User: Here is a nanobody and its target, a winged helix-turn-helix domain-containing protein from Oscillospiraceae. How does the starting design sit?

Target: YLPDLLTFGAVTLNRSTYQLLYQGRDQALSGKEFQLLEMMMQAPGSIIPTERFITHLWGWDTNVDTSVVWVHISNLRKKIAALGAPLEIRFVRNAGYVLEDKA

Starting nanobody: QVQLQESGGGLVQAGGSLRLSCAASGTISSILIGGWYRQAPGKEREFVAAINSRGSTHYADSVKGRFTISRDNAKNTVYLQMNSLKPEDTAVYYCAVMAYDLDEGDDYDYWGQGTQVTVSS

Here is the predicted structure of the unmutated complex.
């Protein structure tokens, strides 16, 4: 049994292929980009603390800091923009990131 | 609006050095995080280096020990010193920052247009 698709607004994430889909266009995500977006799609409208991304993707015994999370977020933001998708990943100072539907 | 201007790319022989600069101008208050990426022909864009507002740095394994990211907050500029260059470092290098935009009243990502680095053997 595989509900391999996550949806948020008009955008679909294929969990089997790591493809982000919008209106017949797609963008392939890296493993880290996929994990970040998957986490946000599973917590719609909720701010996810940056430290939670670090722990989930890299574990707690790591030299990864907020800049590394941002590196993958920035790549993901560019891929969303390339799709023309009405999604925004908003940074909330001192809190984390939240996925918003801007349609 | 905030604009990024990259400079310092070019052609260099293997073993040489280049210093990339990425200057942010416009309605910027501060750079929170700065970073460099690169994209070789036929490959996906890959992370190279990042630096946060406190000066903490992170590097891709492929460049660790050879590349150094730094920042000058007074000039809103991020640098990448590239030493011991190899043909495999040939790529378009992109600067990206997350910075507070005074006109928008929030933090946003900004990307440069890219600068070519070519390392000949």
């Amino acid at each position: 049994y595989l509900p391999d698709l996550l949806t948020f607004g008009a955008v679909t994430l294929n969990r089997s292929t790591y493809q982000l889909l919008y209106q017949g266009r797609d963008q392939a995500l890296s493993g880290k980009e996929f994990q970040l977006l998957e986490m946000m799609m599973q917590a719609p409208g909720s701010i996810i603390p940056t430290e939670r991304f670090i722990t989930h993707l890299w574990g707690w015994d790591t030299n990864v800091d907020t800049s590394v999370v941002w590196v993958h977020i920035s790549n993901l933001r560019k891929k969303i923009a390339a799709l023309g998708a009405p999604l925004e990943i908003r940074f909330v100072r001192n809190a984390g990131y939240v996925l918003e539907d801007k349609a | 609006q905030v604009q990024l201007q990259e400079s310092g790319g070019g052609l260099v022989q293997a073993g040489g050095s280049l210093r990339l600069s990425c200057a942010a101008s416009g309605t910027i208050s501060s750079i929170l995080i700065g970073g460099w990426y690169r994209q070789a022909p036929g490959k996906e864009r890959e992370f190279v280096a990042a630096i946060n507002s406190r000066g903490s740095t992170h590097y891709a394994d492929s460049v660790k020990g050879r590349f150094t990211i730094s920042r000058d907050n007074a000039k809103n500029t991020v640098y990448l010193q590239m030493n011991s260059l190899k043909p495999e470092d040939t790529a378009v290098y992109y600067c990206a920052v997350m910075a507070y935009d005074l006109d928008e009243g929030d933090d946003y990502d900004y990307w440069g247009q890219g600068t070519q680095v070519t390392v000949s053997s």

Model: It lies along a target helix, with residues numbered sequentially along each chain rather than by an antibody scheme. The nanobody's Ile33, Ala96 and Met98 gather around target Trp70, while framework Tyr37 and Phe47 cover target Val71. Framework Arg45 and Trp111 meet the target's Lys78.

On one side, Asn52 and Ser56 of CDR2 hydrogen-bond to target Asp65. On the other, Asp107 and Asp109 of CDR3 form salt bridges with target Arg93 and Arg77, respectively. All structures and binding effects here are computed, and only experiments could confirm them.

User: What does D107E do to the nanobody?

Model: Predicted affinity is lower. Glu107 keeps the salt bridge to target Arg93 but loses the aspartate's packing on Arg93 and Phe91, and the nanobody's Leu32 also leaves Phe91. The longer side chain seems to preserve the charge pairing at the expense of fit. The starting design remains the parent, on which the next mutant is built.

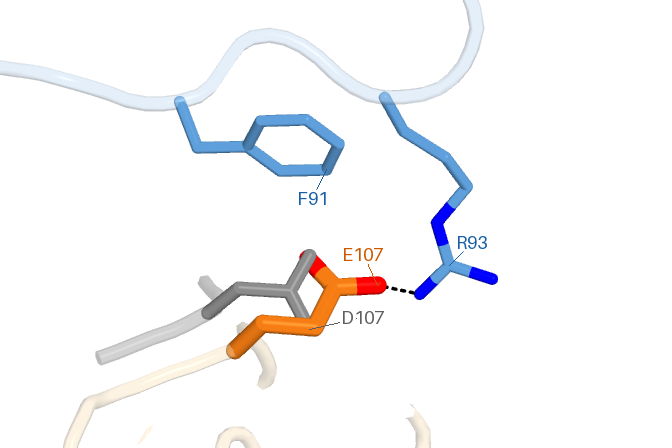
D107E beside target Phe91 and Arg93, with the old side chain gray, the new one orange and target residues blue. Dashes in these pictures mark polar contacts in a single prediction; the text goes by what most predictions agree on, which may be fewer bonds.

User: What about S56G with M98F?

Model: The pair is predicted to be very damaging, with no reliable binding pose. Glycine removes the hydroxyl that bonds to target Asp65, and phenylalanine puts a rigid ring where flexible methionine lies against target Trp70 and Phe91. Either could be responsible.

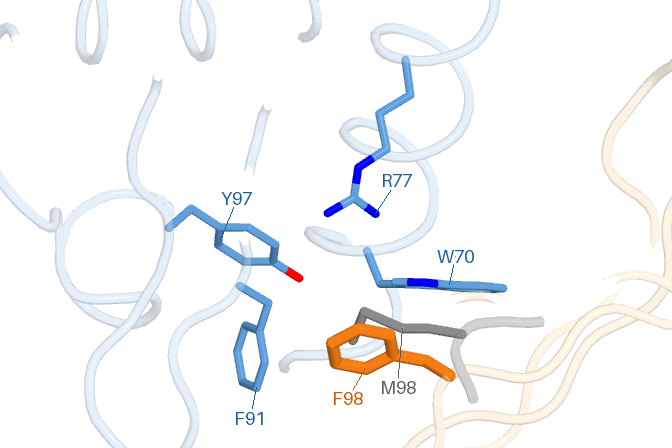
M98F with target Trp70, Arg77, Phe91 and Tyr97.

User: And G35W, I51Q and D107E together?

Model: The calculation strongly disfavors them and finds no convincing complex. The parent's Gly35 just grazes target Trp70, so tryptophan may not fit. Ile51, marginal to target Ser67, turns polar, and the acid facing target Arg93 lengthens. Their effects cannot be separated.

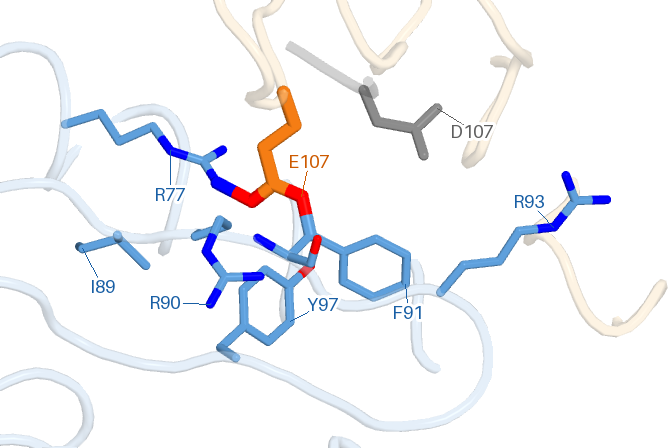
D107E with target Arg77, Phe91 and Arg93.

User: How does the mutant with I33D, N52G and M98L fare?

Model: It is predicted to be advantageous and becomes the parent. Asp33 still rests on target Ser67 and Trp70, and Leu98 on Trp70 and Phe91, while Gly52 gives up the hydrogen bond to Asp65.

Elsewhere, Phe47 gains target His72 and Ala50 gains Val71. Asp109 stops packing on Trp70 and replaces Tyr37 as a hydrogen-bond partner of target Ser74. The nanobody may settle differently on the helix, though no single substitution can take the credit.

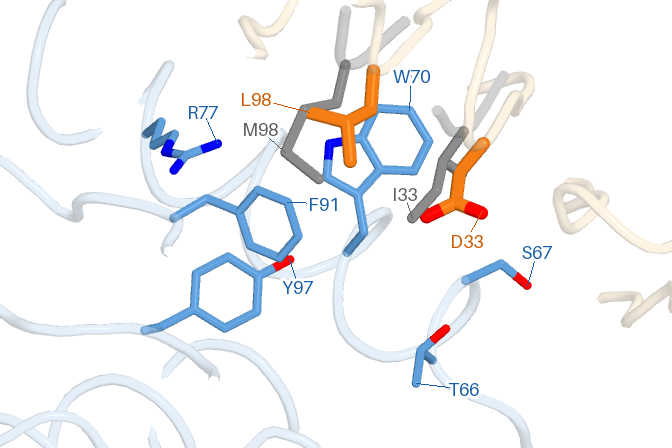
I33D and M98L with target Ser67, Trp70 and Phe91.

User: What happens on adding S56N and A96V?

Model: Predicted affinity is higher, so both carry forward. Asn56 keeps the hydrogen bond to target Asp65, and Val96 offers more hydrocarbon to target Trp70. Better filling there is plausible but unproven, especially as Asp107 loses its packing on target Phe91, and Asp109 and Trp111 lose hydrogen bonds to target Ser74.

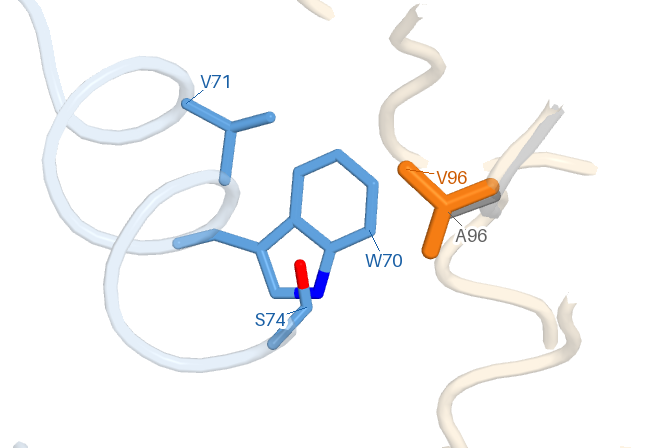
A96V with target Trp70, Val71 and Ser74.

User: Then V96N?

Model: It is heavily disfavored by the calculation, and no dependable pose emerges. Asparagine is near valine in size, but its amide probably sheds water without finding partners against the ring of target Trp70.

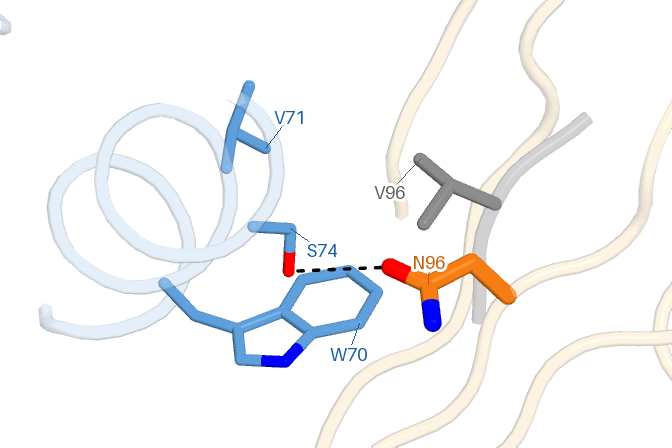
V96N with target Trp70, Val71 and Ser74.

User: What of G35P with N56V?

Model: Predicted affinity is far lower, and the placement becomes uncertain. Proline constrains the backbone beside target Trp70 and Val71, while valine cannot replace asparagine's side-chain hydrogen bond to target Asp65. Both may contribute.

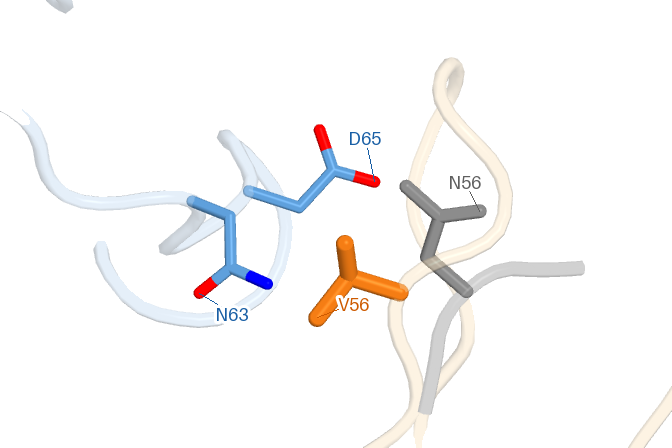
N56V with target Asn63 and Asp65.

User: And G35S alone?

Model: This is predicted to be severely damaging. Ser35 packs on target Trp70, which glycine only brushes, and Leu32 and Asp107 gain target Phe91. However, Phe47, Ala50 and Trp111 lose their packing on target His72, Val71 and Asn75, respectively. Even a small side chain here appears to prop the nanobody away from the helix.

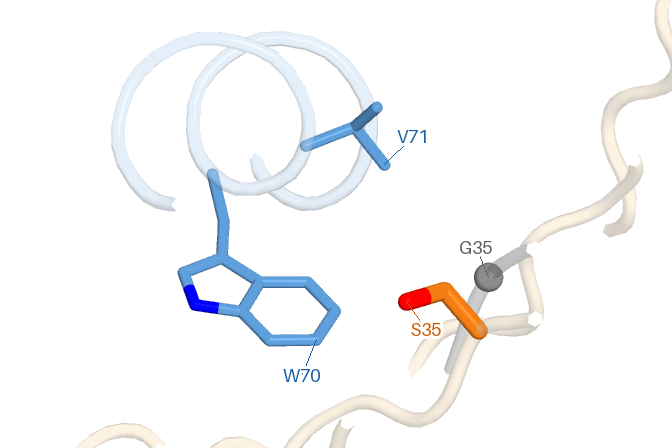
G35S with target Trp70 and Val71.

User: What does D33T do?

Model: The calculation strongly disfavors it and cannot place the nanobody reliably. Threonine removes the charge and adds a branch near the backbone where Asp33 meets target Ser67 and Trp70. Which difference matters is unclear.

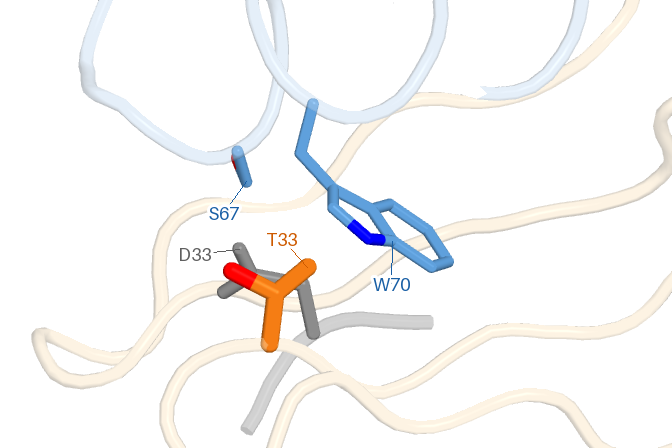
D33T with target Ser67 and Trp70.

User: Suppose D33I, G34W and V96F are combined?

Model: Predicted affinity is much lower, with no credible pose. All three positions border target Trp70, Gly34 only lightly. Two new aromatic rings could overcrowd it, and the loss of Asp33 may add to the cost.

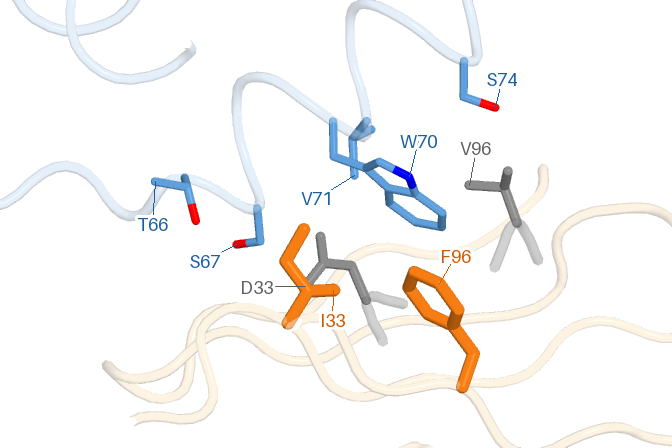
D33I and V96F with target Ser67, Trp70 and Val71.

User: How about I51L?

Model: It is disfavored by the calculation. Like isoleucine, Leu51 scarcely reaches target Ser67. Asp109 gains packing on target Trp70, and both it and Trp111 regain hydrogen bonds to target Ser74, so the contacts do not explain the decline.

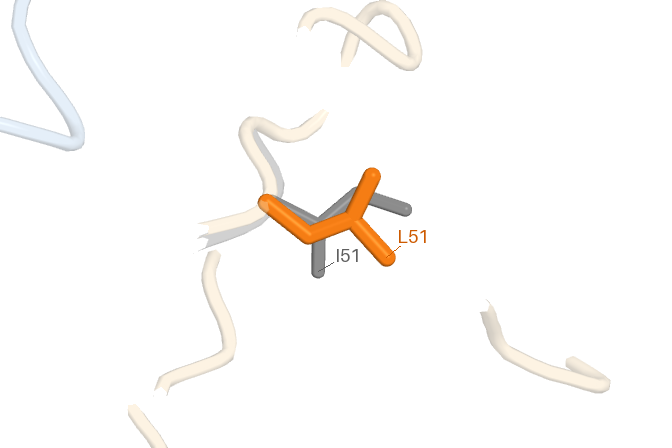
I51L, with no target residue close enough to be drawn.

User: What about D33I, V96A and D107E?

Model: Together they are predicted to be highly damaging, leaving no trustworthy pose. Two restore starting residues beside target Trp70, and the third lengthens the acid paired with target Arg93. Residues that serve in the starting design may not suit this parent, but the blame cannot be divided.

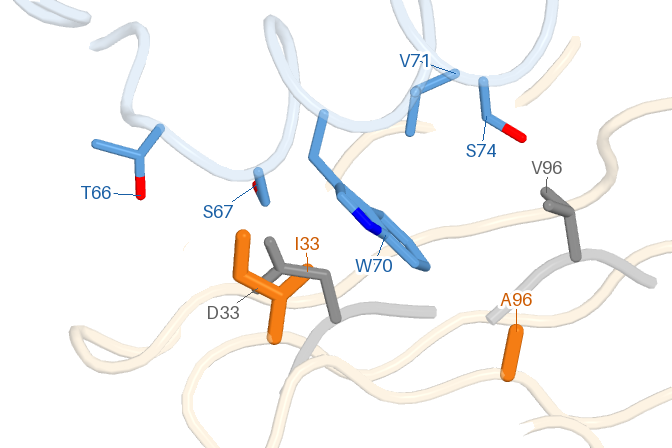
D33I and V96A with target Ser67, Trp70 and Val71.

User: And D33E with G35R?

Model: Predicted affinity is far lower, and the nanobody adopts a different pose. Glu33 leaves target Ser67 and Trp70 to pack against and hydrogen-bond with Asn63. Arg35 only skims target Asp61 and Asn63. Arginine may be too large for glycine's place against the helix, in keeping with G35S.

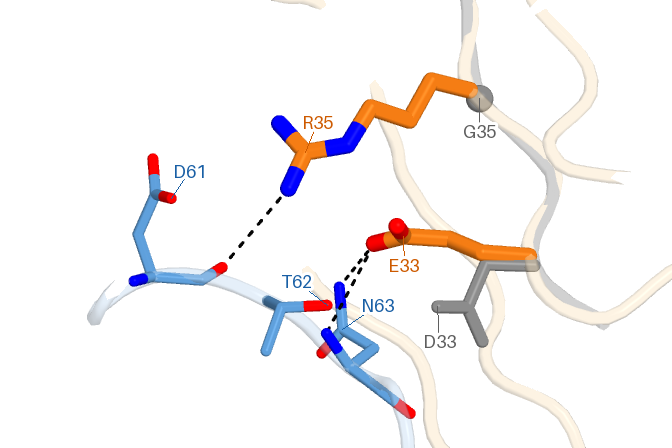
D33E and G35R with target Asp61, Thr62 and Asn63, the old binder laid onto the new pose.

User: What comes of V96F, V97W and D107K?

Model: The calculation disfavors them sharply, yielding no reliable complex. The first two add bulk near target Trp70, which Val97 hardly contacts in the parent. Lys107 replaces a salt-bridging acid with a positive charge that would be expected to repel target Arg93. Any of these could matter.

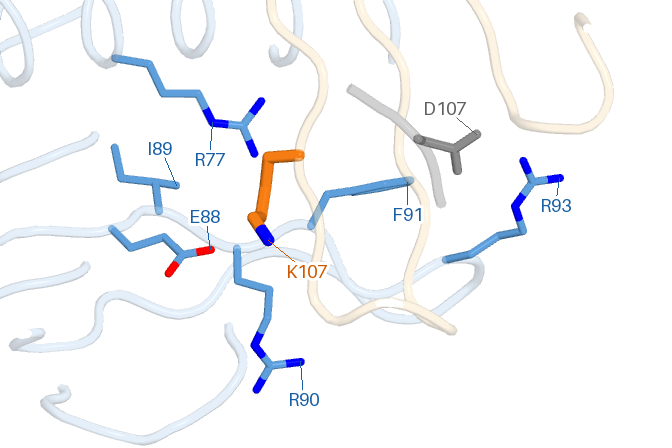
D107K with target Arg77, Phe91 and Arg93, the mutant laid onto the parent's pose.

User: What does D33S give?

Model: A much lower predicted affinity. Ser33 keeps target Trp70 but loses Ser67. Since threonine also fares poorly, a small polar group seems insufficient. Aspartate's shape or charge probably matters, although it forms no salt bridge with the target.

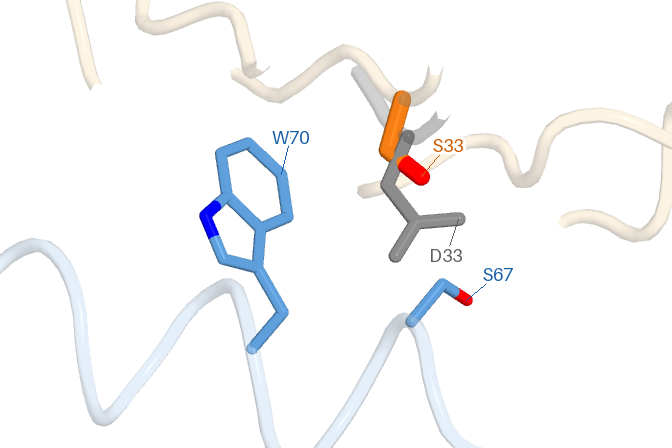
D33S with target Ser67 and Trp70.

User: How do D33I, R54S and N56G fare?

Model: They are predicted to be very damaging. Ile33 retains target Ser67 and Trp70. Ser54, replacing an arginine with no steady contact, just reaches target Asp65, while Gly56 loses the hydrogen bond to it.

Leu32 gains target Phe91, Ala50 gains Trp70, and Tyr37 trades packing on Val71 for a hydrogen bond to Asn75. Arg45 loses both target Asn75 and Lys78, suggesting a looser framework grip.

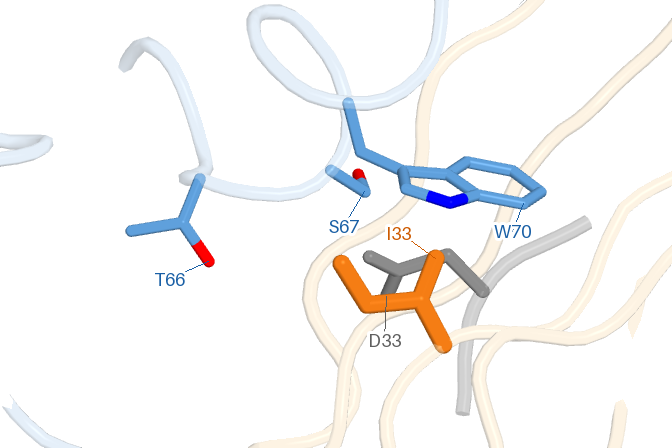
D33I with target Thr66, Ser67 and Trp70.

User: And D109E?

Model: It is strongly disfavored by the calculation, with no well-defined pose. The parent's Asp109 hydrogen-bonds to target Trp70, rests on Ser74 and forms a salt bridge with Arg77. Glutamate has the same charge, so its extra methylene probably misplaces the carboxylate.

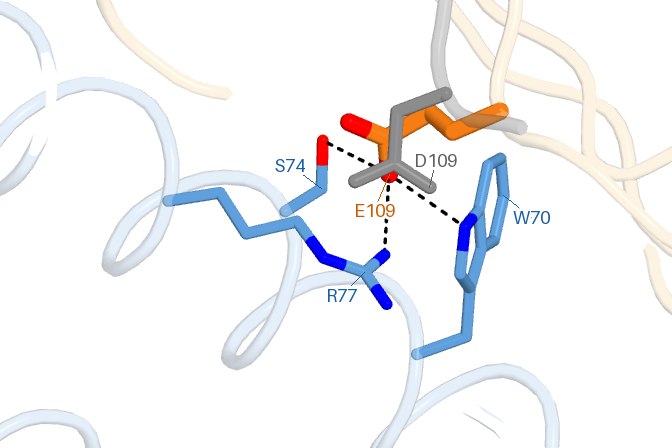
D109E with target Trp70, Ser74 and Arg77.

User: What about just D33I and D107E?

Model: Predicted affinity is again much lower, without a dependable pose. The mutant alters both the contact with target Ser67 and Trp70 and the acid facing Arg93. This fits the earlier results at both positions without apportioning the loss.

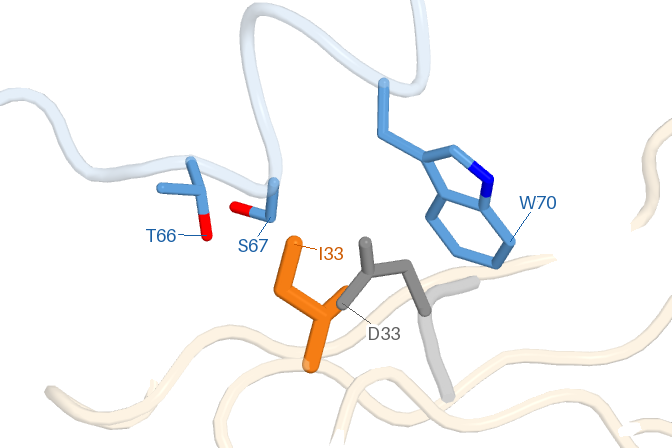
D33I with target Thr66, Ser67 and Trp70.

User: What does H58S do?

Model: It is favored by the calculation and is kept. Ser58 only brushes target Val68, where histidine packs against it. Meanwhile, Ala50 gains packing on target Ser67, Asn56 on Asp65, and Asp107 on Phe91. Removing the ring may let neighboring residues settle closer.

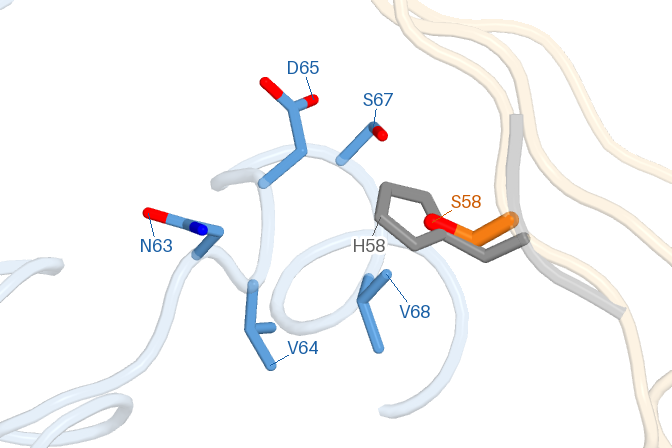
H58S with target Asp65, Ser67 and Val68.

User: Which design is best overall?

Model: That last mutant, carrying I33D, N52G, S56N, H58S, A96V and M98L. Its predicted affinity is far higher than the starting design's, and its interface is modelled with confidence.

Final nanobody: QVQLQESGGGLVQAGGSLRLSCAASGTISSILDGGWYRQAPGKEREFVAAIGSRGNTSYADSVKGRFTISRDNAKNTVYLQMNSLKPEDTAVYYCVVLAYDLDEGDDYDYWGQGTQVTVSS

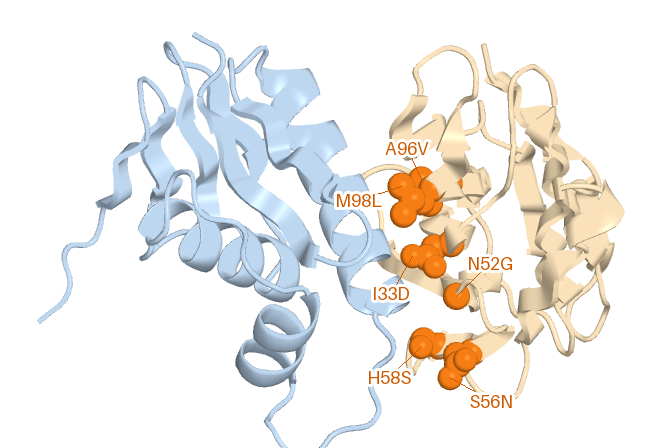
The final complex, with the target pale blue, the binder pale orange and side chains that differ from the start as orange spheres.

User: So what does this target want from a binder?

Model: The predictions favor a close fit around target Trp70, with medium-sized aliphatic residues, Val96 and Leu98, against its ring and Gly35 leaving room. Asp33 suits the spot beside target Ser67 better than serine or threonine. Framework Tyr37, Arg45, Phe47 and Trp111 cover the helix from target Val71 to Lys78, though these are never varied.

At the edges, the calculation prefers short acids, Asp107 and Asp109, opposite target Arg93 and Arg77. The best design also has polar Asn56 by target Asp65, and small residues at nanobody positions 52 and 58.

The predictions argue against a side chain at nanobody position 35, a polar amide at 96, leucine for Ile51, and lengthening either CDR3 acid. Every mutant that adds an aromatic ring near target Trp70 also fares poorly, although each carries other substitutions.